User: The target is a PAS domain-containing protein from Desulfobacula sp., and the binder is a 93-residue minibinder. All structures and all changes in binding discussed here are computed, not measured.
Target sequence: MFGKLTYEELEKRIQELEQAESERKEAEEALNAAHQYTRGLIEASLDALVTISAKGKITDVNKATEVITGMSRKEIIGTDFSNY
Starting binder, the first parent: GDEIFLLRIRIKRQSDDDMTVVIHVRELSKRDNEDELLSFLGIAIINFLRFLRRKNPNWIVRSPYPSEPRIERDGNGFITVDESMEIYLRKIN

Predicted complex (target, then binder):
């Protein structure tokens, strides 16, 4: 019964647009796993860690960042401080 | 996906009146436009310093900032950054 995940079975299921969807899902899952691993390393750090997007916005911070700034993670992420 | 930089920020208190903010920058995505990256980095550093100063309003920046990290390119022409910058602050009363 463990062999029910063969590629031939998957090929039959992917005849429509789903090949691209399956590949997108696999890439998304790998990215999520990498993010979760990186998140764990970030939260364990004593230094403030901040990730920045191509739009110049803060996308993620760790606990040390909250301590140093006195602001919650929710208050920091996505903020554009150009208005202050 | 959308991230381009990871900043590691360490605060070193040199004395009661002197503080150094050490910022280590690492690229997270493959980009080749240097002016674009330096602009985004500058904005992010300024915004972080504004956050820091909200809780510490009597600390002022003594050094020109940001000090630019050394920027290199890999074999495909994409920008790599693995360098630190220091920003010096002094307490005023």
């Amino acid at each position: 019964m463990f062999g029910k995940l063969t590629y031939e079975e998957l090929e039959k299921r992917i005849q429509e647009l789903e090949q691209a969807e399956s590949e997108r899902k696999e890439a998304e899952e790998a990215l999520n796993a990498a993010h979760q691993y990186t998140r764990g390393l970030i939260e364990a750090s004593l230094d403030a860690l901040v990730t920045i997007s191509a739009k110049g916005k803060i996308t993620d911070v760790n606990k040390a960042t909250e301590v140093i700034t006195g602001m919650s993670r929710k208050e920091i992420i996505g903020t554009d401080f150009s208005n202050y | 996906g959308d991230e381009i930089f990871l900043l590691r920020i360490r605060i070193k208190r040199q004395s009661d009146d002197d503080m150094t903010v050490v910022i280590h920058v690492r690229e997270l995505s493959k980009r080749d436009n240097e002016d674009e990256l330096l602009s985004f980095l500058g904005i992010a550093i300024i915004n972080f310093l504004r956050f820091l100063r909200r809780k510490n309003p009597n600390w002022i920046v003594r050094s020109p900032y940001p000090s630019e990290p050394r920027i290199e390119r890999d074999g495909n022409g994409f920008i790599t950054v693995d360098e630190s910058m220091e920003i010096y602050l002094r307490k005023i009363n």
Is N47I in the binder predicted to improve binding to the target?

Model: No, it's predicted to be roughly neutral, so the parent stays as it was. N47 sits on the binder's first helix and packs against target F81. I47 keeps that contact and adds Y84, while F51 of the binder loses I58 and T79. A greasy side chain suits aromatic neighbors, but the losses nearby probably offset the gain.

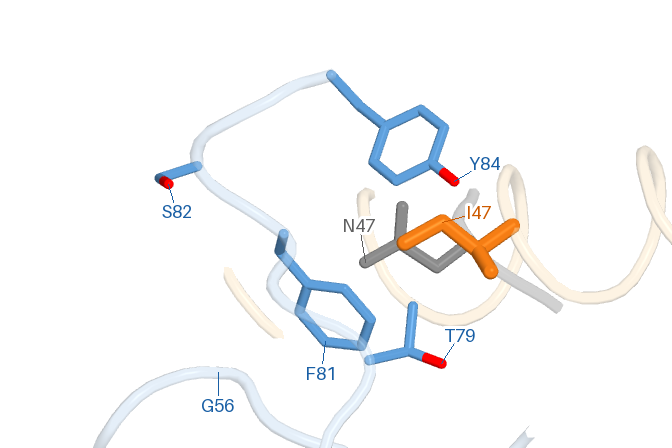
N47I in close-up, with the old side chain in gray, the new one in orange and target residues, including F81 and Y84, in blue. Here and below, any dashes link polar atoms that lie close in one sampled model; the description keeps to bonds found in a majority of the models.

User: Will the target be bound less tightly after G1A/I4Q/L7Y/F51M?

Model: Yes, less tightly, by prediction. In the parent, G1 has no steady contact. I4 and L7, on the first strand, make backbone H-bonds to target I52 and V50, and their side chains pack on S53 and A54 (I4) and I52 (L7). F51, on the helix, covers a broad patch from I58 to F81. The mutant has no reliably predicted interface. Polar Q4 may suit its site less well than isoleucine, but the four substitutions can't be separated.

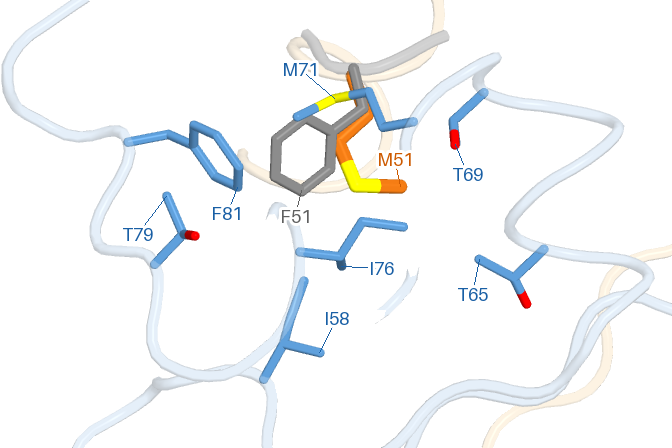
F51M laid onto the parent's pose, near target residues T69, M71 and F81.

User: If the F5Y mutant were made, would it be expected to lose grip on the target?

Model: Yes, its grip is predicted to loosen. F5 is on the first strand, where its backbone H-bonds to target I52. Y5 adds only a hydroxyl to the ring, yet the model no longer places the binder with confidence. Since the contact recorded here is made by the backbone, it doesn't explain why the side chain matters.

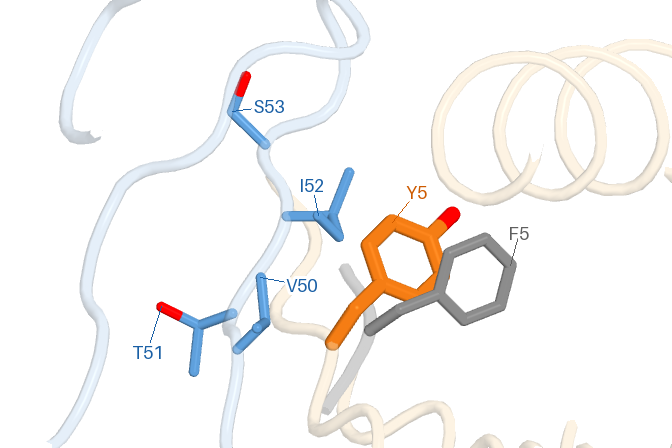
F5Y laid onto the parent's pose, beside target residues T51, I52 and S53.

User: My colleague thinks the F48Y mutant binds the target more poorly than the parent. Is that what the predictions say?

Model: Yes, your colleague is right, as far as the prediction goes. F48 lies on the helix and only grazes target T65 and T69. With Y48 the predicted interface becomes unreliable. The added hydroxyl may be unwelcome around this residue, though such light contacts explain little.

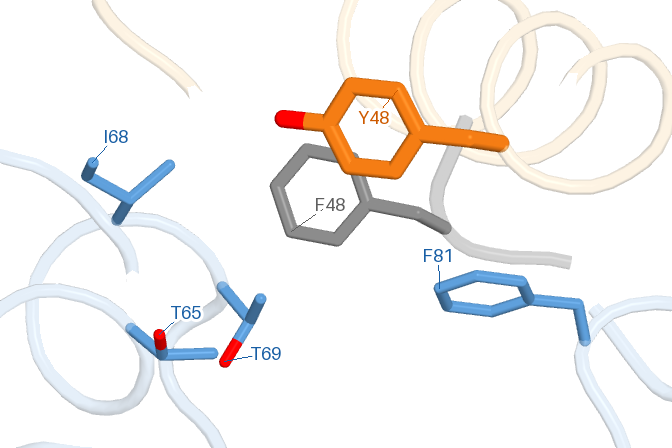
F48Y in close-up, with target residues T65, I68, T69 and F81.

User: Statement: I9V would impair recognition of the target. True?

Model: Not true; recognition is predicted to hold steady, and the parent is unchanged. I9 is on the first strand, and its backbone H-bond to target A48 survives in V9. Elsewhere, the N47 side chain gains an H-bond to the backbone of G56 and K55 reaches M71, while D2 loses its backbone H-bond to A54 and F51 loses I58 and T79. Valine is only slightly smaller and equally nonpolar, which probably makes it an easy swap.

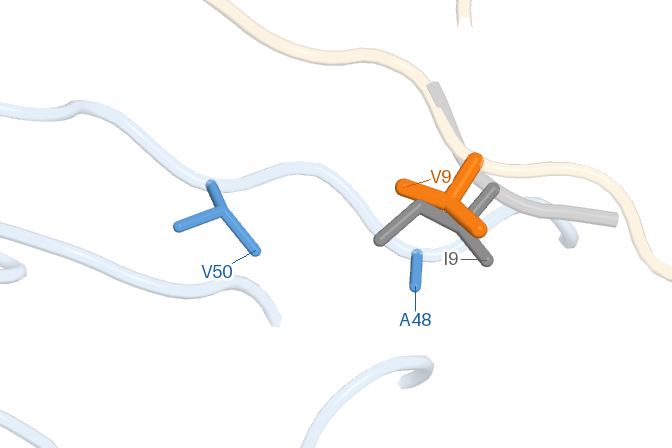
I9V in close-up, beside target residues A48 and V50.

User: Does L28R improve predicted binding to the target?

Model: No, it is predicted to make binding worse. L28 sits in a loop and packs on target T51. R28 is longer and charged, and no dependable contact is predicted for it. Putting a charge where a nonpolar side chain had been packed is a likely cost.

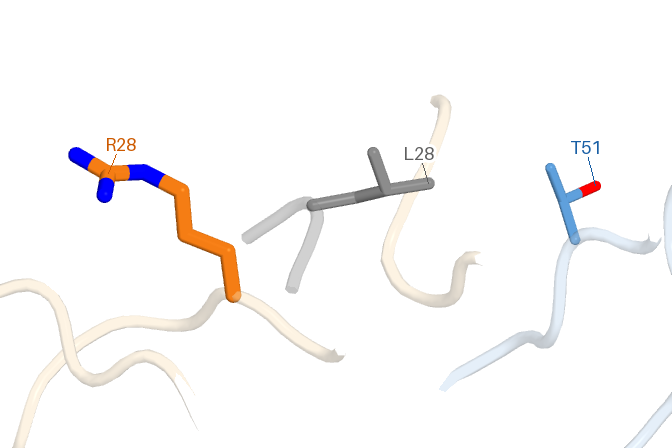
L28R laid onto the parent's pose, with target residue T51.

User: Will the target be bound less tightly after R8G/R10Y/N47S/R50K?

Model: Yes, less tightly, by prediction. On the first strand, R8 packs on target D47 and L49, and R10 forms a salt bridge with D47. On the helix, N47 packs on F81 and R50 brushes it. None of these contacts can be trusted in the mutant. G8 and Y10 remove two positive charges near acidic D47, a plausible loss, but the shares of the four substitutions stay unknown.

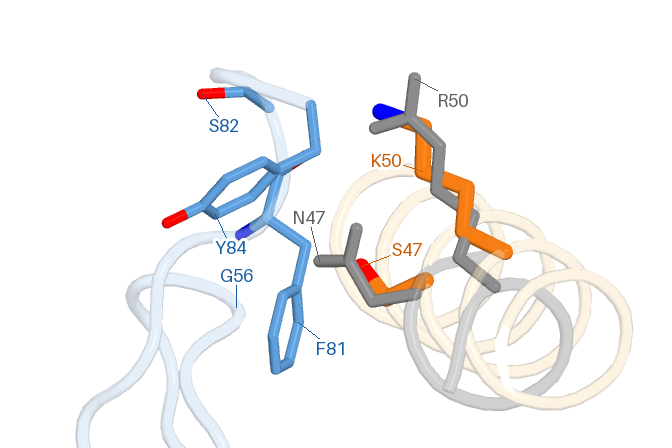
N47S and R50K laid onto the parent's pose, near target residues F81, S82 and Y84.

User: If the R50Y mutant were made, would it be expected to lose grip on the target?

Model: No, its grip is predicted to stay about the same, and the parent is kept. R50, on the helix, only brushes target F81, and Y50 has no steady contact. Nearby, I43 reaches G56, I46 packs on F81, and the N47 side chain H-bonds to the backbone of G56. With so little resting on R50 in this parent, its neighbors may make up the difference.

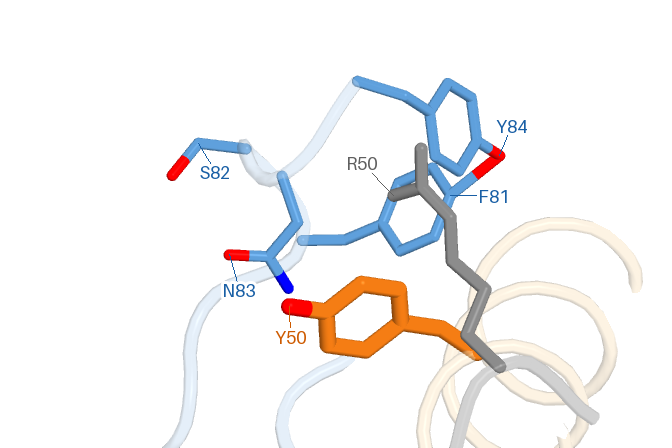
R50Y in close-up, with target residues F81, S82, N83 and Y84.

User: My colleague expects the L7D mutant to bind the target more poorly than the parent. Do the predictions agree?

Model: Yes, they side with your colleague. L7 is on the first strand, with its backbone H-bonded to target V50 and its side chain on I52. For D7 the model finds no trustworthy interface. A negative charge is a poor replacement for leucine against nonpolar I52, which probably accounts for the loss.

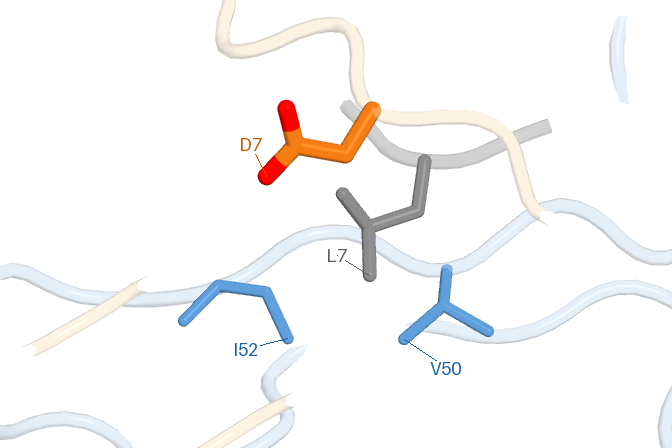
L7D laid onto the parent's pose, between target residues V50 and I52.

User: Statement: I4E/F5Y/F40L/N47I would impair recognition of the target. True?

Model: True, recognition is predicted to be impaired. On the strand, the backbones of I4 and F5 both H-bond to target I52, and I4 also packs on S53 and A54. On the helix, F40 packs on A54 and N47 on F81. The mutant's interface can't be predicted with confidence. F5Y was also unfavorable alone in this parent and N47I was neutral; E4 brings a charge to a nonpolar position and may add to the harm, though nothing here isolates it.

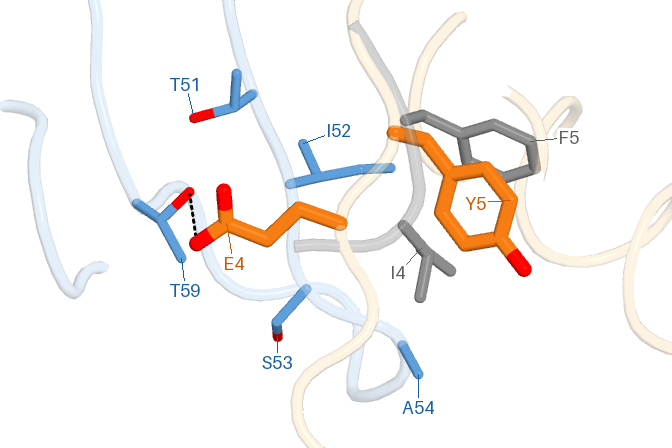
I4E and F5Y in close-up, with target residues I52, S53, A54 and T59.

User: Is L6V predicted to improve binding to the target?

Model: No, it is predicted to make binding worse. L6, on the first strand, packs on target T51. V6 is just as nonpolar but shorter, and its placement is uncertain. The lost reach is a likely reason.

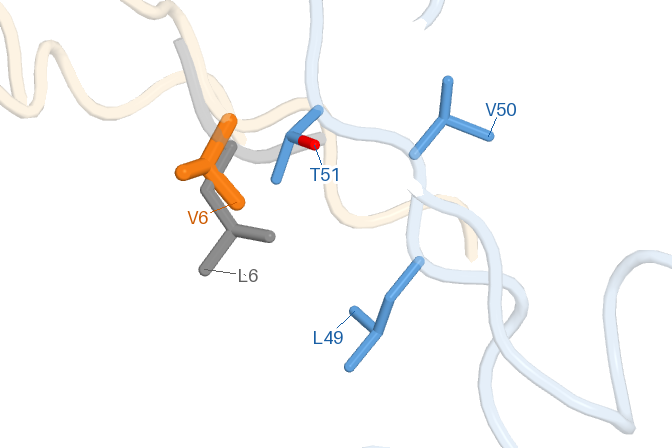
L6V in close-up, beside target residues L49, V50 and T51.

User: Will the target be bound less tightly after F5Y/R8L/I9A/N47S?

Model: Yes, less tightly, by prediction. Three substitutions fall on the first strand: F5 and I9 H-bond through their backbones to target I52 and A48, and R8 packs on D47 and L49. The fourth, N47, packs on F81 from the helix. The mutant gives no firm picture of any of these contacts. L8 gives up a positive charge beside D47, which may hurt, but the effect belongs to the set.

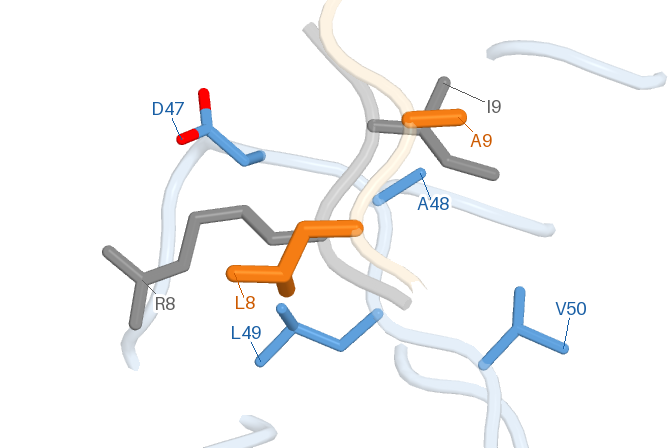
R8L and I9A laid onto the parent's pose, near target residues D47, A48 and L49.

User: If the L6F mutant were made, would it be expected to lose grip on the target?

Model: No, its grip is predicted to stay about the same, so L6 remains in the parent. The L6 side chain packs on target T51, whereas F6 packs on L49 instead. Phenylalanine is large and nonpolar, so it can probably trade one contact for another where the shorter valine could not.

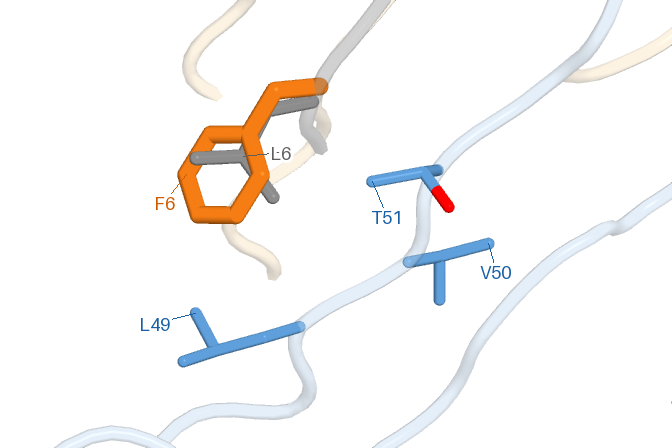
L6F in close-up, with target residues L49, V50 and T51.

User: My colleague thinks the E3P/I43Q/N47I/F51L mutant binds the target more poorly than the parent. Do the predictions agree?

Model: No, it is predicted to bind more strongly, and all four substitutions carry forward into a new parent. P3, in a loop, lightly touches target T51 to S53 and T59, where E3 packed on T59. On the helix, Q43 gains F81, I47 keeps F81, and L51 holds T69 and M71 but gives up I58, I76, T79 and F81. D2 loses its backbone H-bond to A54, L28 loses T51, and K55 loses G70. Contacts fall overall, so they don't explain the gain, and no single substitution can claim it.

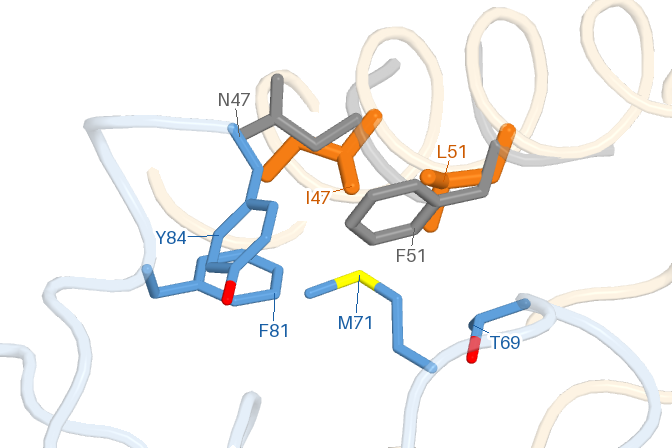
N47I and F51L, with the old binder laid onto the new pose, near target residues T69, M71, F81 and Y84.

User: Statement: adding E83A to the new parent would impair recognition of the target. True?

Model: Not true; recognition is predicted to improve by a large margin, and E83A joins the parent. Position 83 is on the binder's fifth strand and has no steady target contact before or after. L7 gains V50, while Q43 loses F81. Those small shifts don't account for so large an effect; it may act indirectly, through the binder itself.

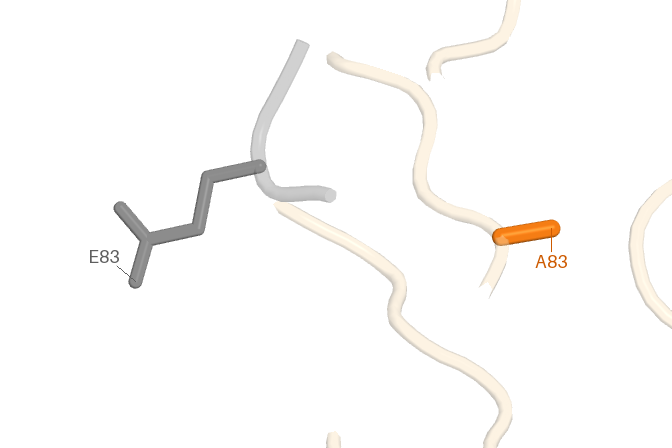
E83A, with the old binder laid onto the new pose and no target residue close enough to draw.

User: Does P69L improve predicted binding to the target?

Model: No, it is predicted to make binding far worse, so P69 stays. It lies in a loop with no steady target contact, and L69 has none either. The contacts give no reason. Proline is unusually rigid, so losing it may disturb the loop's shape.

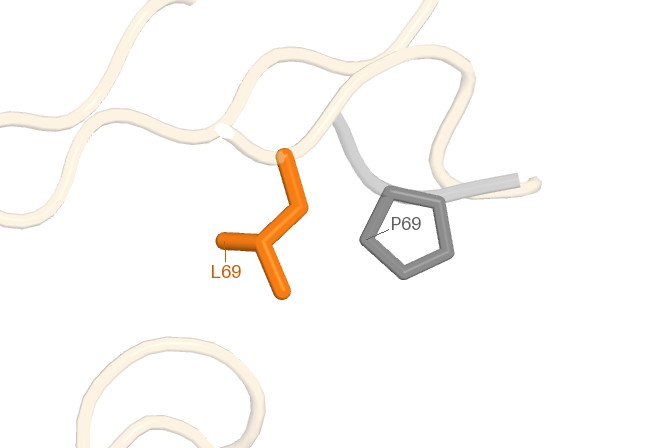
P69L, with the old binder laid onto the new pose and no target residue close enough to draw.

User: Will the target be bound less tightly after F5Y, now made in the current parent?

Model: No, more tightly, by prediction, and Y5 is carried forward. The backbone H-bond to target I52 is kept. Q43 packs on F81 again, and the K55 side chain gains H-bonds to the backbones of V67 and I68. The same substitution was unfavorable in the starting design, so its effect appears to depend on the surrounding sequence.

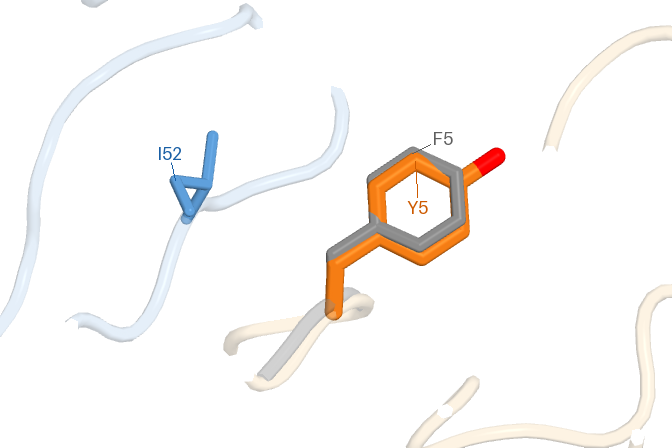
F5Y in close-up, beside target residue I52.

User: If the V21P mutant were made from this parent, would it be expected to lose grip on the target?

Model: Yes, its grip is predicted to loosen greatly, and V21 stays. This residue is on the second strand, with no steady target contact in either form, but I11 on the first strand loses target I68. Proline lacks the backbone hydrogen that strands use for pairing, so it probably disturbs the binder's own sheet.

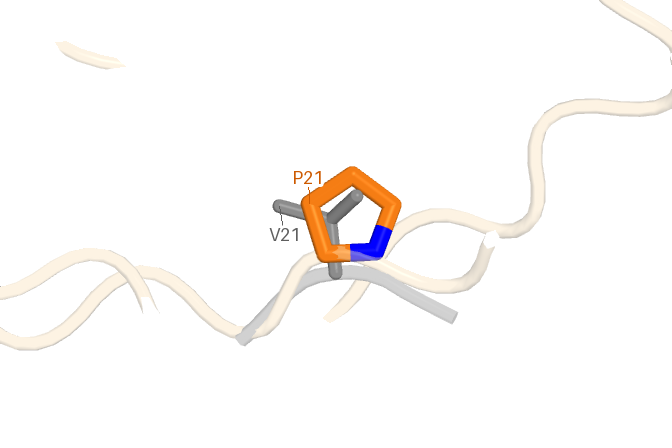
V21P, with the old binder laid onto the new pose and no target residue close enough to draw.

User: Which design comes out best, then?

Model: The parent carrying E3P, F5Y, I43Q, N47I, F51L and E83A, which is predicted to bind far better than the starting design.
Best design: GDPIYLLRIRIKRQSDDDMTVVIHVRELSKRDNEDELLSFLGQAIIIFLRLLRRKNPNWIVRSPYPSEPRIERDGNGFITVDASMEIYLRKIN

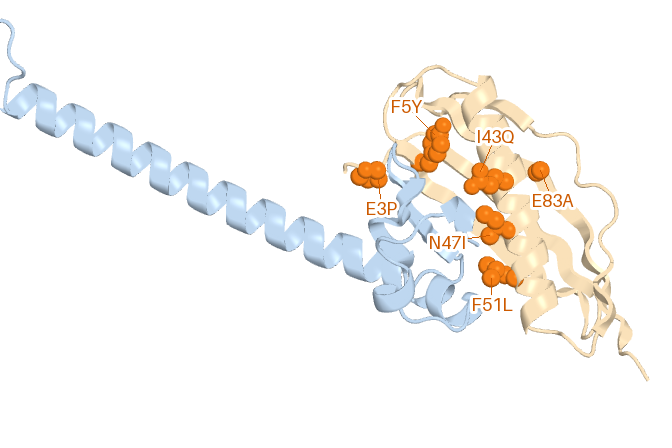
The whole complex, with the target in pale blue, the binder in pale orange and the side chains that differ from the start as orange spheres.

User: What does this target want from a binder?

Model: The predictions favor a strand laid along target residues A48 to I52, with I4, Y5, L7 and I9 H-bonding through their backbones. Position 6 wants a large nonpolar side chain: leucine and phenylalanine serve about equally, valine does not. Position 7 should stay nonpolar, since aspartate alone is harmful there. Position 9 tolerates valine. R8 and R10 both form salt bridges with D47 in the best design, so positive charge looks right, although their replacements were only tried in groups.

On the helix, F40, Q43, A44 and I47 gather around F81, and I47 also reaches Y84. Isoleucine at 47 is neutral alone and part of a favorable group. The side chains of R50 and K55 H-bond to the backbones of Y84 (R50) and of V67 and I68 (K55). Tyrosine at 50 was neutral in the starting design, before that H-bond appeared, so the need for arginine is unsettled.

The predictions also advise against adding a hydroxyl at F48 or a charge at L28, both judged in the starting design. Tyrosine at 5 helps only in the later parent, so a substitution can deserve a second look once its surroundings change. Finally, residues far from the target matter: keep P69, keep proline out of position 21, and prefer alanine to glutamate at 83.